Antibody Fv variants against an AlpA family transcriptional regulator

The target was an AlpA family transcriptional regulator from Rhodobacterales, or possibly one domain of it. The site comprised two helical stretches and their adjoining loops, with a mixture of nonpolar, polar and charged side chains.

Target sequence: MSAARPSLAAGERTAAAMLDLPVTAFRRLVSMGALPQACRIGEFERWRIDDLRAILDGTAALPNEDFEI

Starting antibody Fv, heavy-chain and light-chain variable domains: VH: EVQLVQSGAEVKKPGASVKVSCKASGYTFTFYIVHWVRQAPGQGLEWIGGINPVFGTTKYRQKFQGRVTMTADTSTSTVYMELSSLRSEDTAVYYCARLTYYIEDDTVVFMTDVWGQGTLVTVSS VL: DVQVTQSPSSLSASVGDRVTITCRSSQSLDDPDVFSDLSWYLHKPGKAPQLLIYEVSNRFSGVPDRFSGSGSGTDFTLTISSLQPEDFATYYCMQQVGQTLTFGQGTKVEIK

Residues are numbered sequentially along each chain, without an antibody numbering scheme. On the target, the site drew on residues from Leu21 to Gln37 and from Asp51 to Ile69. All structures and outcomes described here were computed, and none was measured. Each mutant carried one swap and was compared with the incumbent, the best design up to that point.

1. Heavy-chain Ile33Glu replaced a CDR-H1 residue that rested against target Met32 and Gly33. Predicted affinity fell sharply, and the starting design remained the incumbent. The mutant could not be placed reliably on the target. A likely reason is that a carboxylate is costly to bury against a nonpolar patch with no compensating charge.

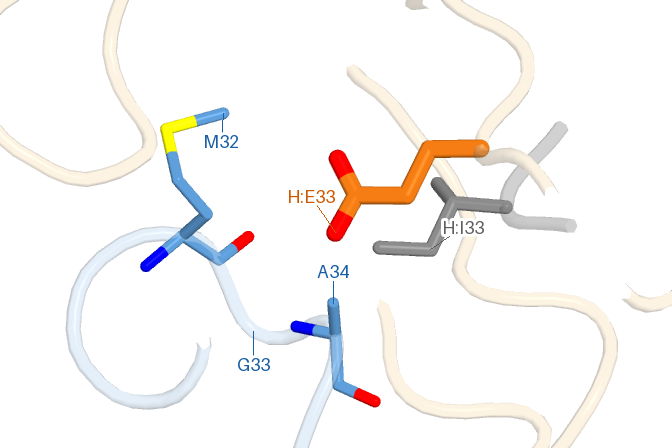
Heavy-chain Ile33Glu, with the old side chain in gray, the new one in orange, and target Met32, Gly33 and Ala34 in blue. The close-ups each come from a single predicted structure, whose polar contacts are dashed; some don't hold up in repeat predictions, and the text doesn't count them.

2. Heavy-chain Asn52Trp changed a CDR-H2 residue that hydrogen-bonded to the backbone of target Gly33 and Ala34. The swap was predicted to be harmful and was dropped. No dependable bound arrangement emerged. The bulky indole probably could neither fit where the small amide sat nor reproduce its hydrogen bonds.

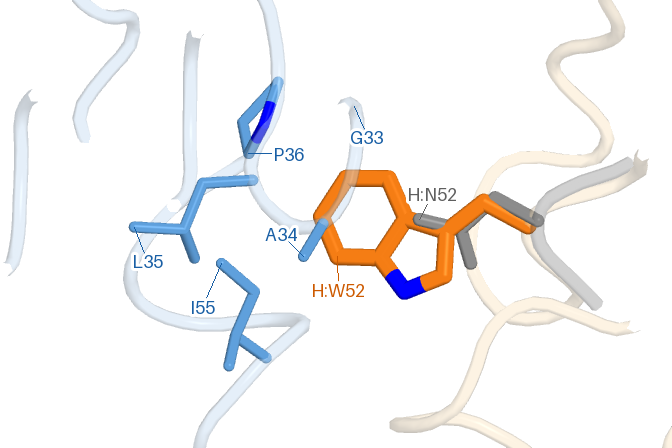
Heavy-chain Asn52Trp beside target Gly33, Ala34, Pro36 and Ile55.

3. Light-chain Phe35Tyr added a hydroxyl to a CDR-L1 ring that lay against target Arg28. Predicted affinity hardly moved, so the incumbent stood. In a shifted pose, the tyrosine touched target Arg28 and Met32 and made a backbone hydrogen bond to Ser31. Heavy-chain Val54 also reached target Ala54, and light-chain Asp33 reached target Arg27. The extra contacts brought no evident gain, and either ring appeared to serve.

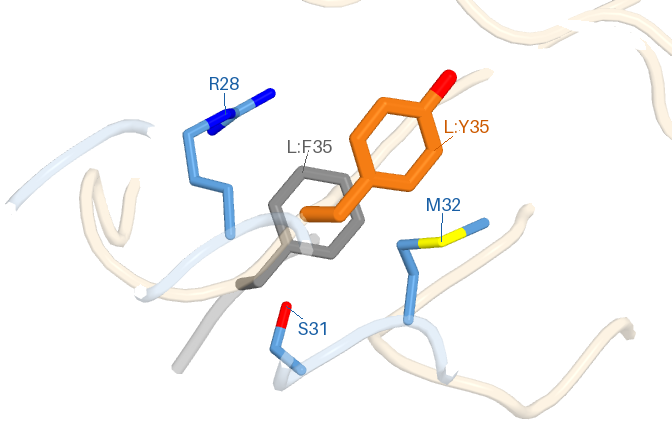
Light-chain Phe35Tyr with target Arg28, Ser31 and Met32.

4. Light-chain Gln96Ile altered a CDR-L3 residue that only grazed target Met32. It was predicted to be harmless but was not kept. Isoleucine made equally slight contact, probably too little for its hydrophobicity to count. New contacts elsewhere, heavy-chain Ile33 with target Ala34 and a salt bridge from light-chain Glu55 to target Arg28, gave no net advantage.

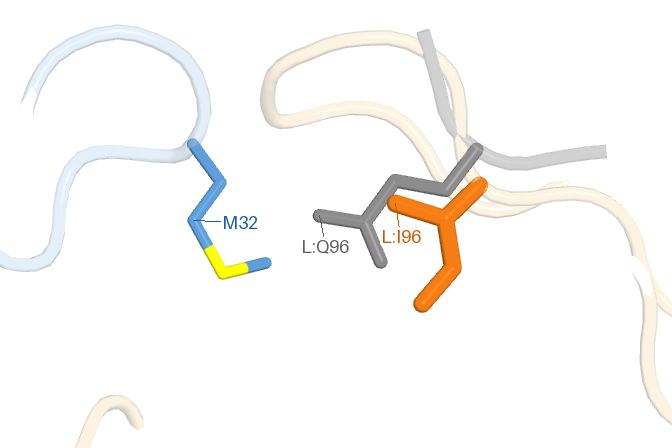
Light-chain Gln96Ile and target Met32.

5. Heavy-chain Leu99Met exchanged a CDR-H3 side chain that packed against target Met32. The mutant matched the incumbent in predicted affinity, and leucine stayed. Methionine kept the contact, while heavy-chain Ile33 picked up target Ala34. These similarly sized nonpolar residues seemed interchangeable here.

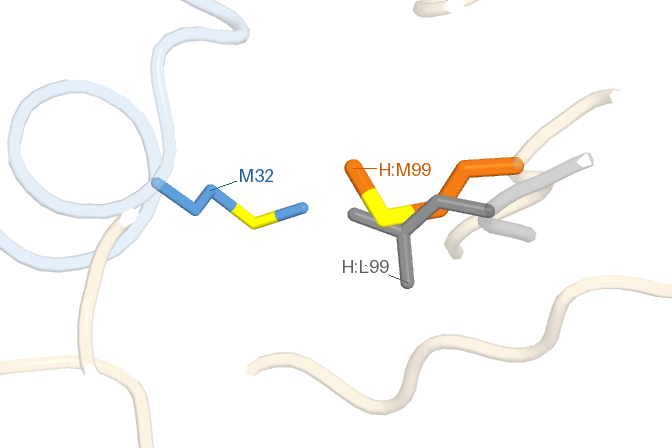
Heavy-chain Leu99Met next to target Met32.

6. Light-chain Gly98Val put a side chain on a CDR-L3 position that brushed target Ser31 and Met32. Predicted affinity held level, and the swap was set aside. Valine still only brushed those residues, suggesting that its added bulk found little to pack against. On the heavy chain, Thr28 gained contact with target Thr59, Phe31 with target Ile55, and Ile33 with target Ala34.

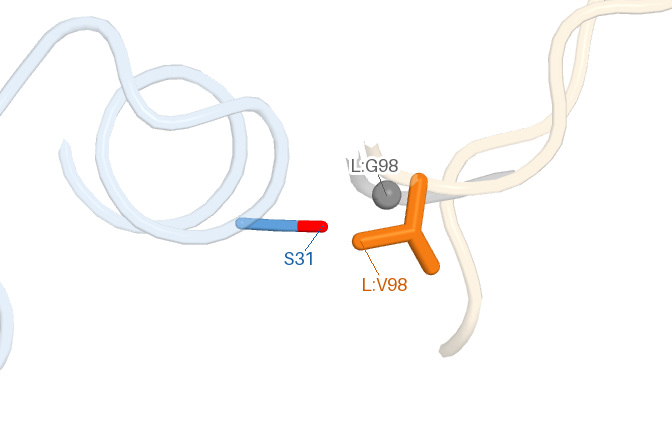
Light-chain Gly98Val near target Ser31.

7. Heavy-chain Phe31Arg replaced a CDR-H1 ring that sat on target Thr59 and Ala60. Predicted affinity rose, and this mutant became the incumbent. Arginine only skimmed target Gly58, Ala60 and Ala61, while heavy-chain Ile103 met target Leu21 and light-chain Asp33 met target Arg27. The local contacts did not explain the gain. A flexible, positive side chain may suit an edge near the target's acidic tail, although no salt bridge from it was seen.

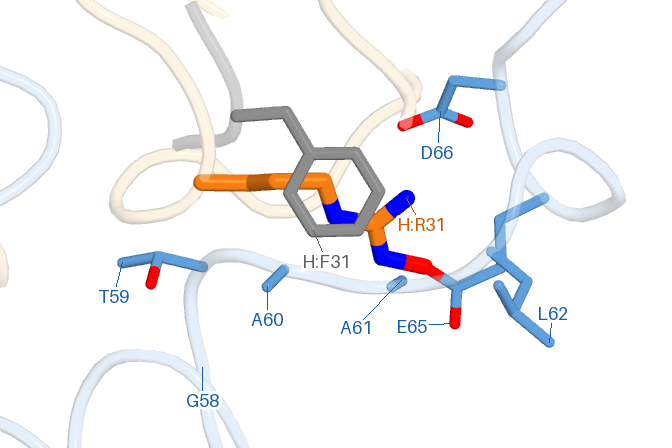
Heavy-chain Phe31Arg with target Gly58 through Leu62, Glu65 and Asp66.

8. Heavy-chain Val54Leu lengthened a CDR-H2 residue that had scant contact with target Ala54 and Thr59. The swap was predicted to be helpful and joined heavy-chain Arg31 in the incumbent. The pose shifted, and leucine packed against target Ile55. Heavy-chain Thr28, Arg31 and Tyr101 gained contacts with target Ala61, Leu62 and Met32, respectively. The longer side chain probably reached nonpolar surface that valine could not, though the shift may also have contributed.

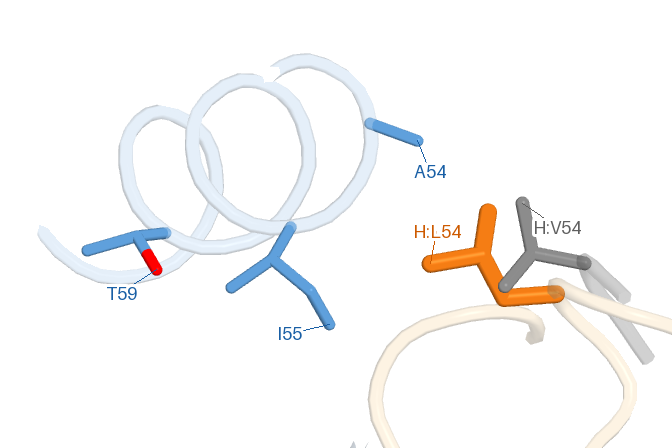
Heavy-chain Val54Leu beside target Ala54, Ile55 and Thr59.

9. Heavy-chain Asp106Phe changed a CDR-H3 residue lying against target Pro22. There was no appreciable change in predicted affinity, so aspartate remained. The ring touched the same proline, while the contacts of heavy-chain Thr28 with target Ala61 and heavy-chain Arg31 with target Leu62 lapsed. Tolerance of such different chemistry suggested a partly exposed position.

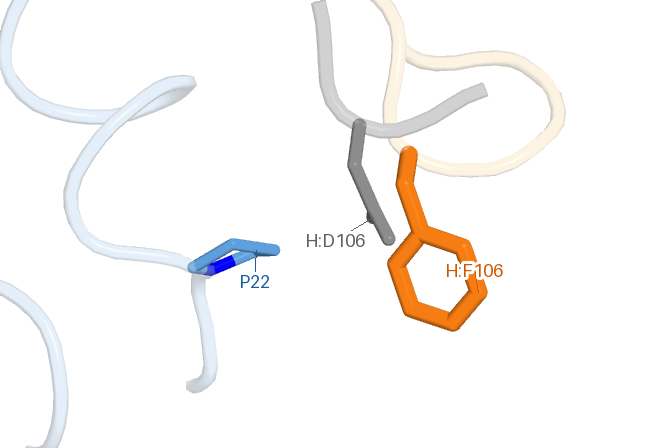
Heavy-chain Asp106Phe and target Pro22.

10. Heavy-chain Phe55Ile replaced a CDR-H2 ring that spanned target Pro36, Asp51, Ala54 and Ile55. It was predicted to be harmless, leaving the incumbent in place. Isoleucine kept only Pro36. The pose moved, bringing heavy-chain Leu54 onto target Gly58 and heavy-chain Val108 onto target Arg28, while CDR-H1 lost its contacts with target Met32, Ala61 and Leu62. Repositioning may have compensated for the smaller side chain.

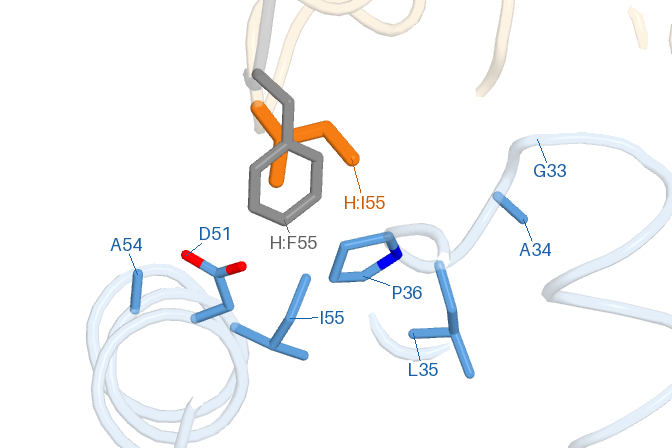
Heavy-chain Phe55Ile with target Pro36, Asp51, Ala54 and Ile55.

11. Heavy-chain Phe110Trp enlarged a CDR-H3 ring that pressed on target Met32. Predicted affinity stayed about the same, and the swap was not carried forward. Tryptophan reached target Leu29 as well as Met32, but heavy-chain Tyr101 lost target Ala34, and CDR-H1 lost target Ala61 and Leu62. The larger ring seemed merely to trade some contacts for others.

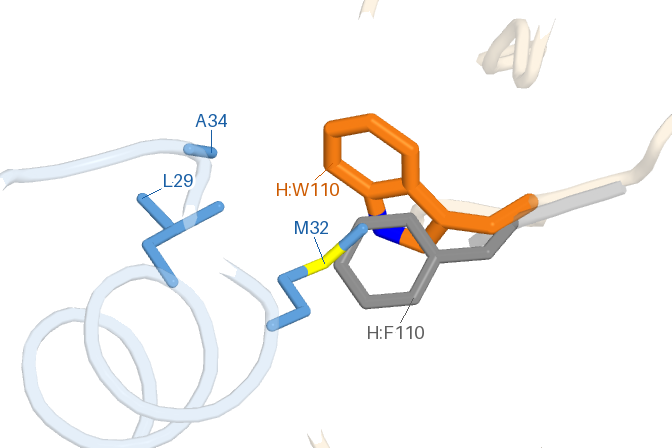
Heavy-chain Phe110Trp near target Leu29, Met32 and Ala34.

12. Heavy-chain Thr28Ala shortened a CDR-H1 residue that touched target Ala61. The prediction was neutral, and threonine was retained. Alanine made only glancing contact with target Gly58, and heavy-chain Arg31 parted from target Leu62. These peripheral contacts were therefore probably worth little.

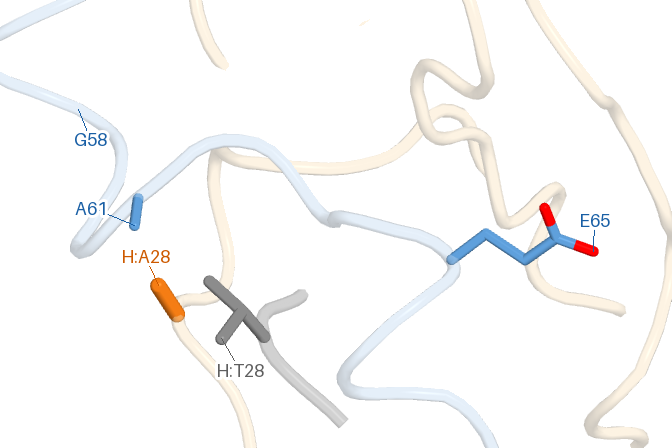
Heavy-chain Thr28Ala with target Gly58, Ala61 and Glu65.

13. Heavy-chain Phe55Tyr added a hydroxyl to the CDR-H2 ring covering target Pro36, Asp51, Ala54 and Ile55. Predicted affinity neither rose nor fell appreciably, so phenylalanine stayed. Tyrosine packed against Pro36 and Asp51 and hydrogen-bonded to the Asp51 backbone, but gave up Ala54 and Ile55. Heavy-chain Thr28 also lost target Ala61. The new bond plausibly offset the lost nonpolar packing.

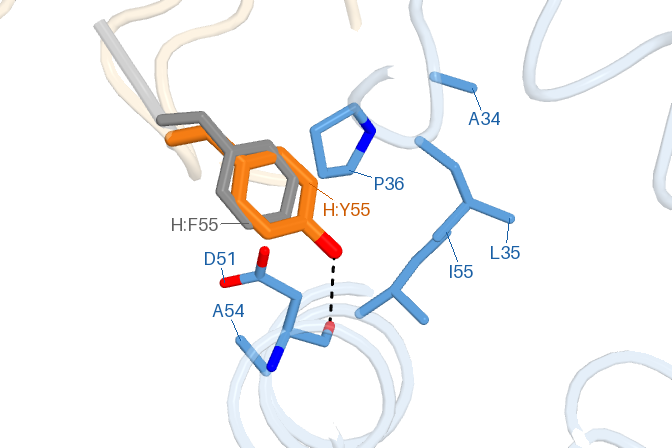
Heavy-chain Phe55Tyr beside target Pro36, Asp51, Ala54 and Ile55.

14. Light-chain Gln99Arg altered a CDR-L3 residue that lay on target Met32 and Gly33 and shared a backbone-to-backbone hydrogen bond with target Ser31. The swap was predicted to be harmless and was not adopted. Arginine preserved the packing without the hydrogen bond, and heavy-chain Arg31 lost target Leu62. The aliphatic stem common to glutamine and arginine may have been sufficient here.

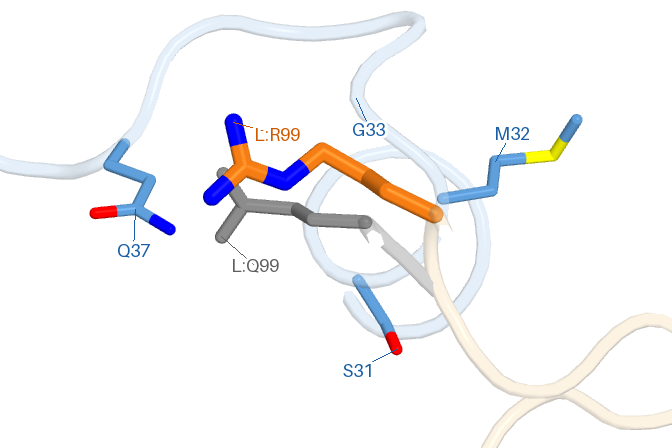
Light-chain Gln99Arg with target Ser31, Met32, Gly33 and Gln37.

15. Heavy-chain Tyr32Gln changed a CDR-H1 residue with no consistent contact with the target. Predicted affinity was essentially unchanged, as was the incumbent. Glutamine likewise found no stable partner, which probably explains the indifference. Its loop neighbours let go of target Ala61 and Leu62 at no apparent cost.

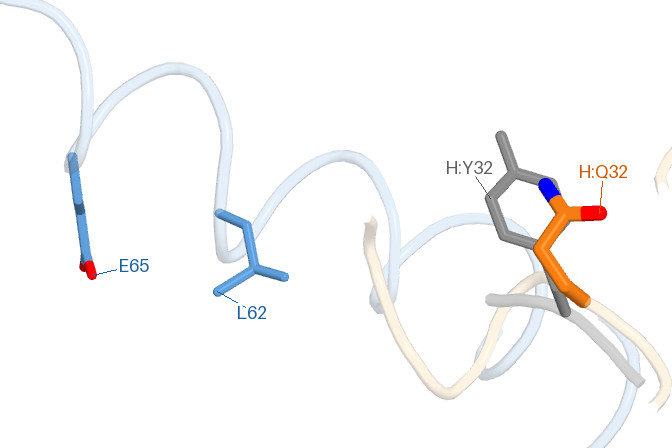
Heavy-chain Tyr32Gln shown with target Leu62 and Glu65.

16. Light-chain Gln96Ile was tried again on the current incumbent, where this CDR-L3 glutamine still just grazed target Met32. Once more it was predicted to be harmless and was left out. Isoleucine had no persistent target contact. Heavy-chain Val108 gained target Arg28, while CDR-H1 lost target Met32, Ala61 and Leu62. The same outcome in both backgrounds suggested that this position contributed little.

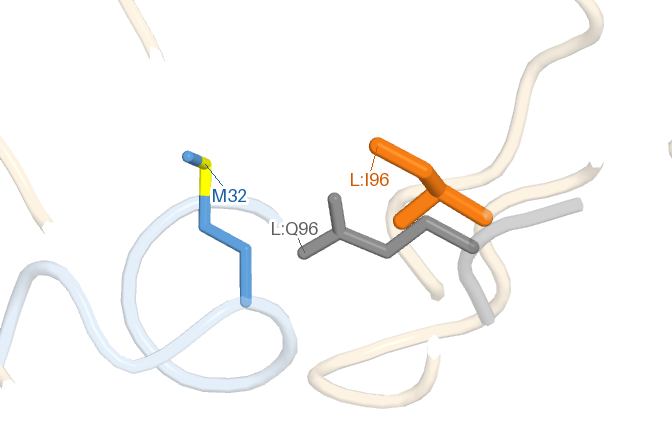
Light-chain Gln96Ile shown with target Met32.

17. Heavy-chain Phe110Ala removed the CDR-H3 ring that rested on target Met32. Predicted affinity rose, making this mutant the incumbent. Alanine scarcely reached Met32, light-chain Val34 gained target Ser31, and the CDR-H1 contacts of heavy-chain Thr28, Arg31 and Ile33 with target Ala61, Leu62 and Met32, respectively, were lost. Removing the ring may have let CDR-L1 settle against the target helix. The contacts did not establish this, and since tryptophan had matched phenylalanine, the effect was not a simple trend with size.

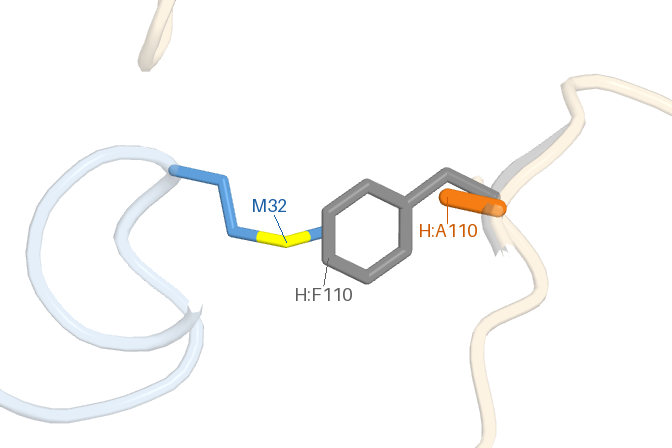
Heavy-chain Phe110Ala next to target Met32.

The best design overall carried heavy-chain Phe31Arg + Val54Leu + Phe110Ala. Its predicted affinity was far above that of the start, and its interface was modelled with moderate confidence.

Final sequence: VH: EVQLVQSGAEVKKPGASVKVSCKASGYTFTRYIVHWVRQAPGQGLEWIGGINPLFGTTKYRQKFQGRVTMTADTSTSTVYMELSSLRSEDTAVYYCARLTYYIEDDTVVAMTDVWGQGTLVTVSS VL: DVQVTQSPSSLSASVGDRVTITCRSSQSLDDPDVFSDLSWYLHKPGKAPQLLIYEVSNRFSGVPDRFSGSGSGTDFTLTISSLQPEDFATYYCMQQVGQTLTFGQGTKVEIK

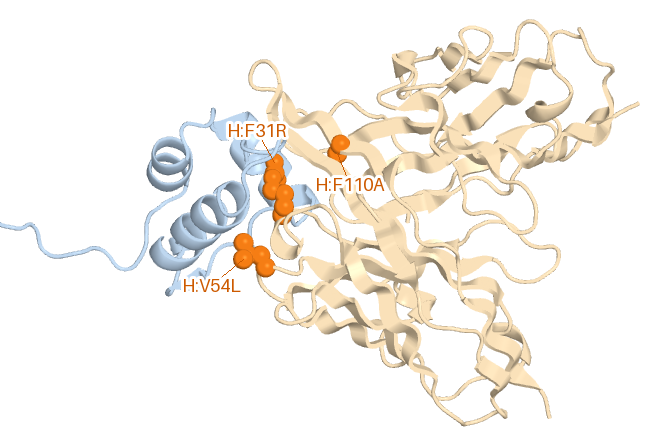
The final complex, with the target in pale blue, the binder in pale orange, and the side chains that differ from the start as orange spheres.

The predictions favored a binder that surrounded target Ser31 to Pro36 and extended nonpolar packing to target Ile55. On the heavy chain, they preferred nonpolar Ile33 beside target Gly33, the small amide of Asn52 on the target backbone at Gly33 and Ala34, and leucine over valine at position 54. They also preferred arginine to phenylalanine at position 31, and alanine to an aromatic ring at position 110. Heavy-chain position 55 covered target Pro36 and accepted phenylalanine, tyrosine or isoleucine.

In the final model, heavy-chain Tyr101, Ile103 and Val108 covered target Leu21, Ala25, Leu29, Met32 and Ala34, and light-chain Asp33 formed a salt bridge with target Arg27, but none of these was varied. Around target Met32, light-chain position 35 accepted phenylalanine or tyrosine, and light-chain position 99 accepted glutamine or arginine.

The predictions argued against a negative charge at heavy-chain position 33 and a bulky ring at heavy-chain position 52, each on the evidence of a single swap. They also gave little reason to pursue contacts for their own sake: several mutants added contacts without raising predicted affinity, while two helpful swaps reduced the packing of the changed residue.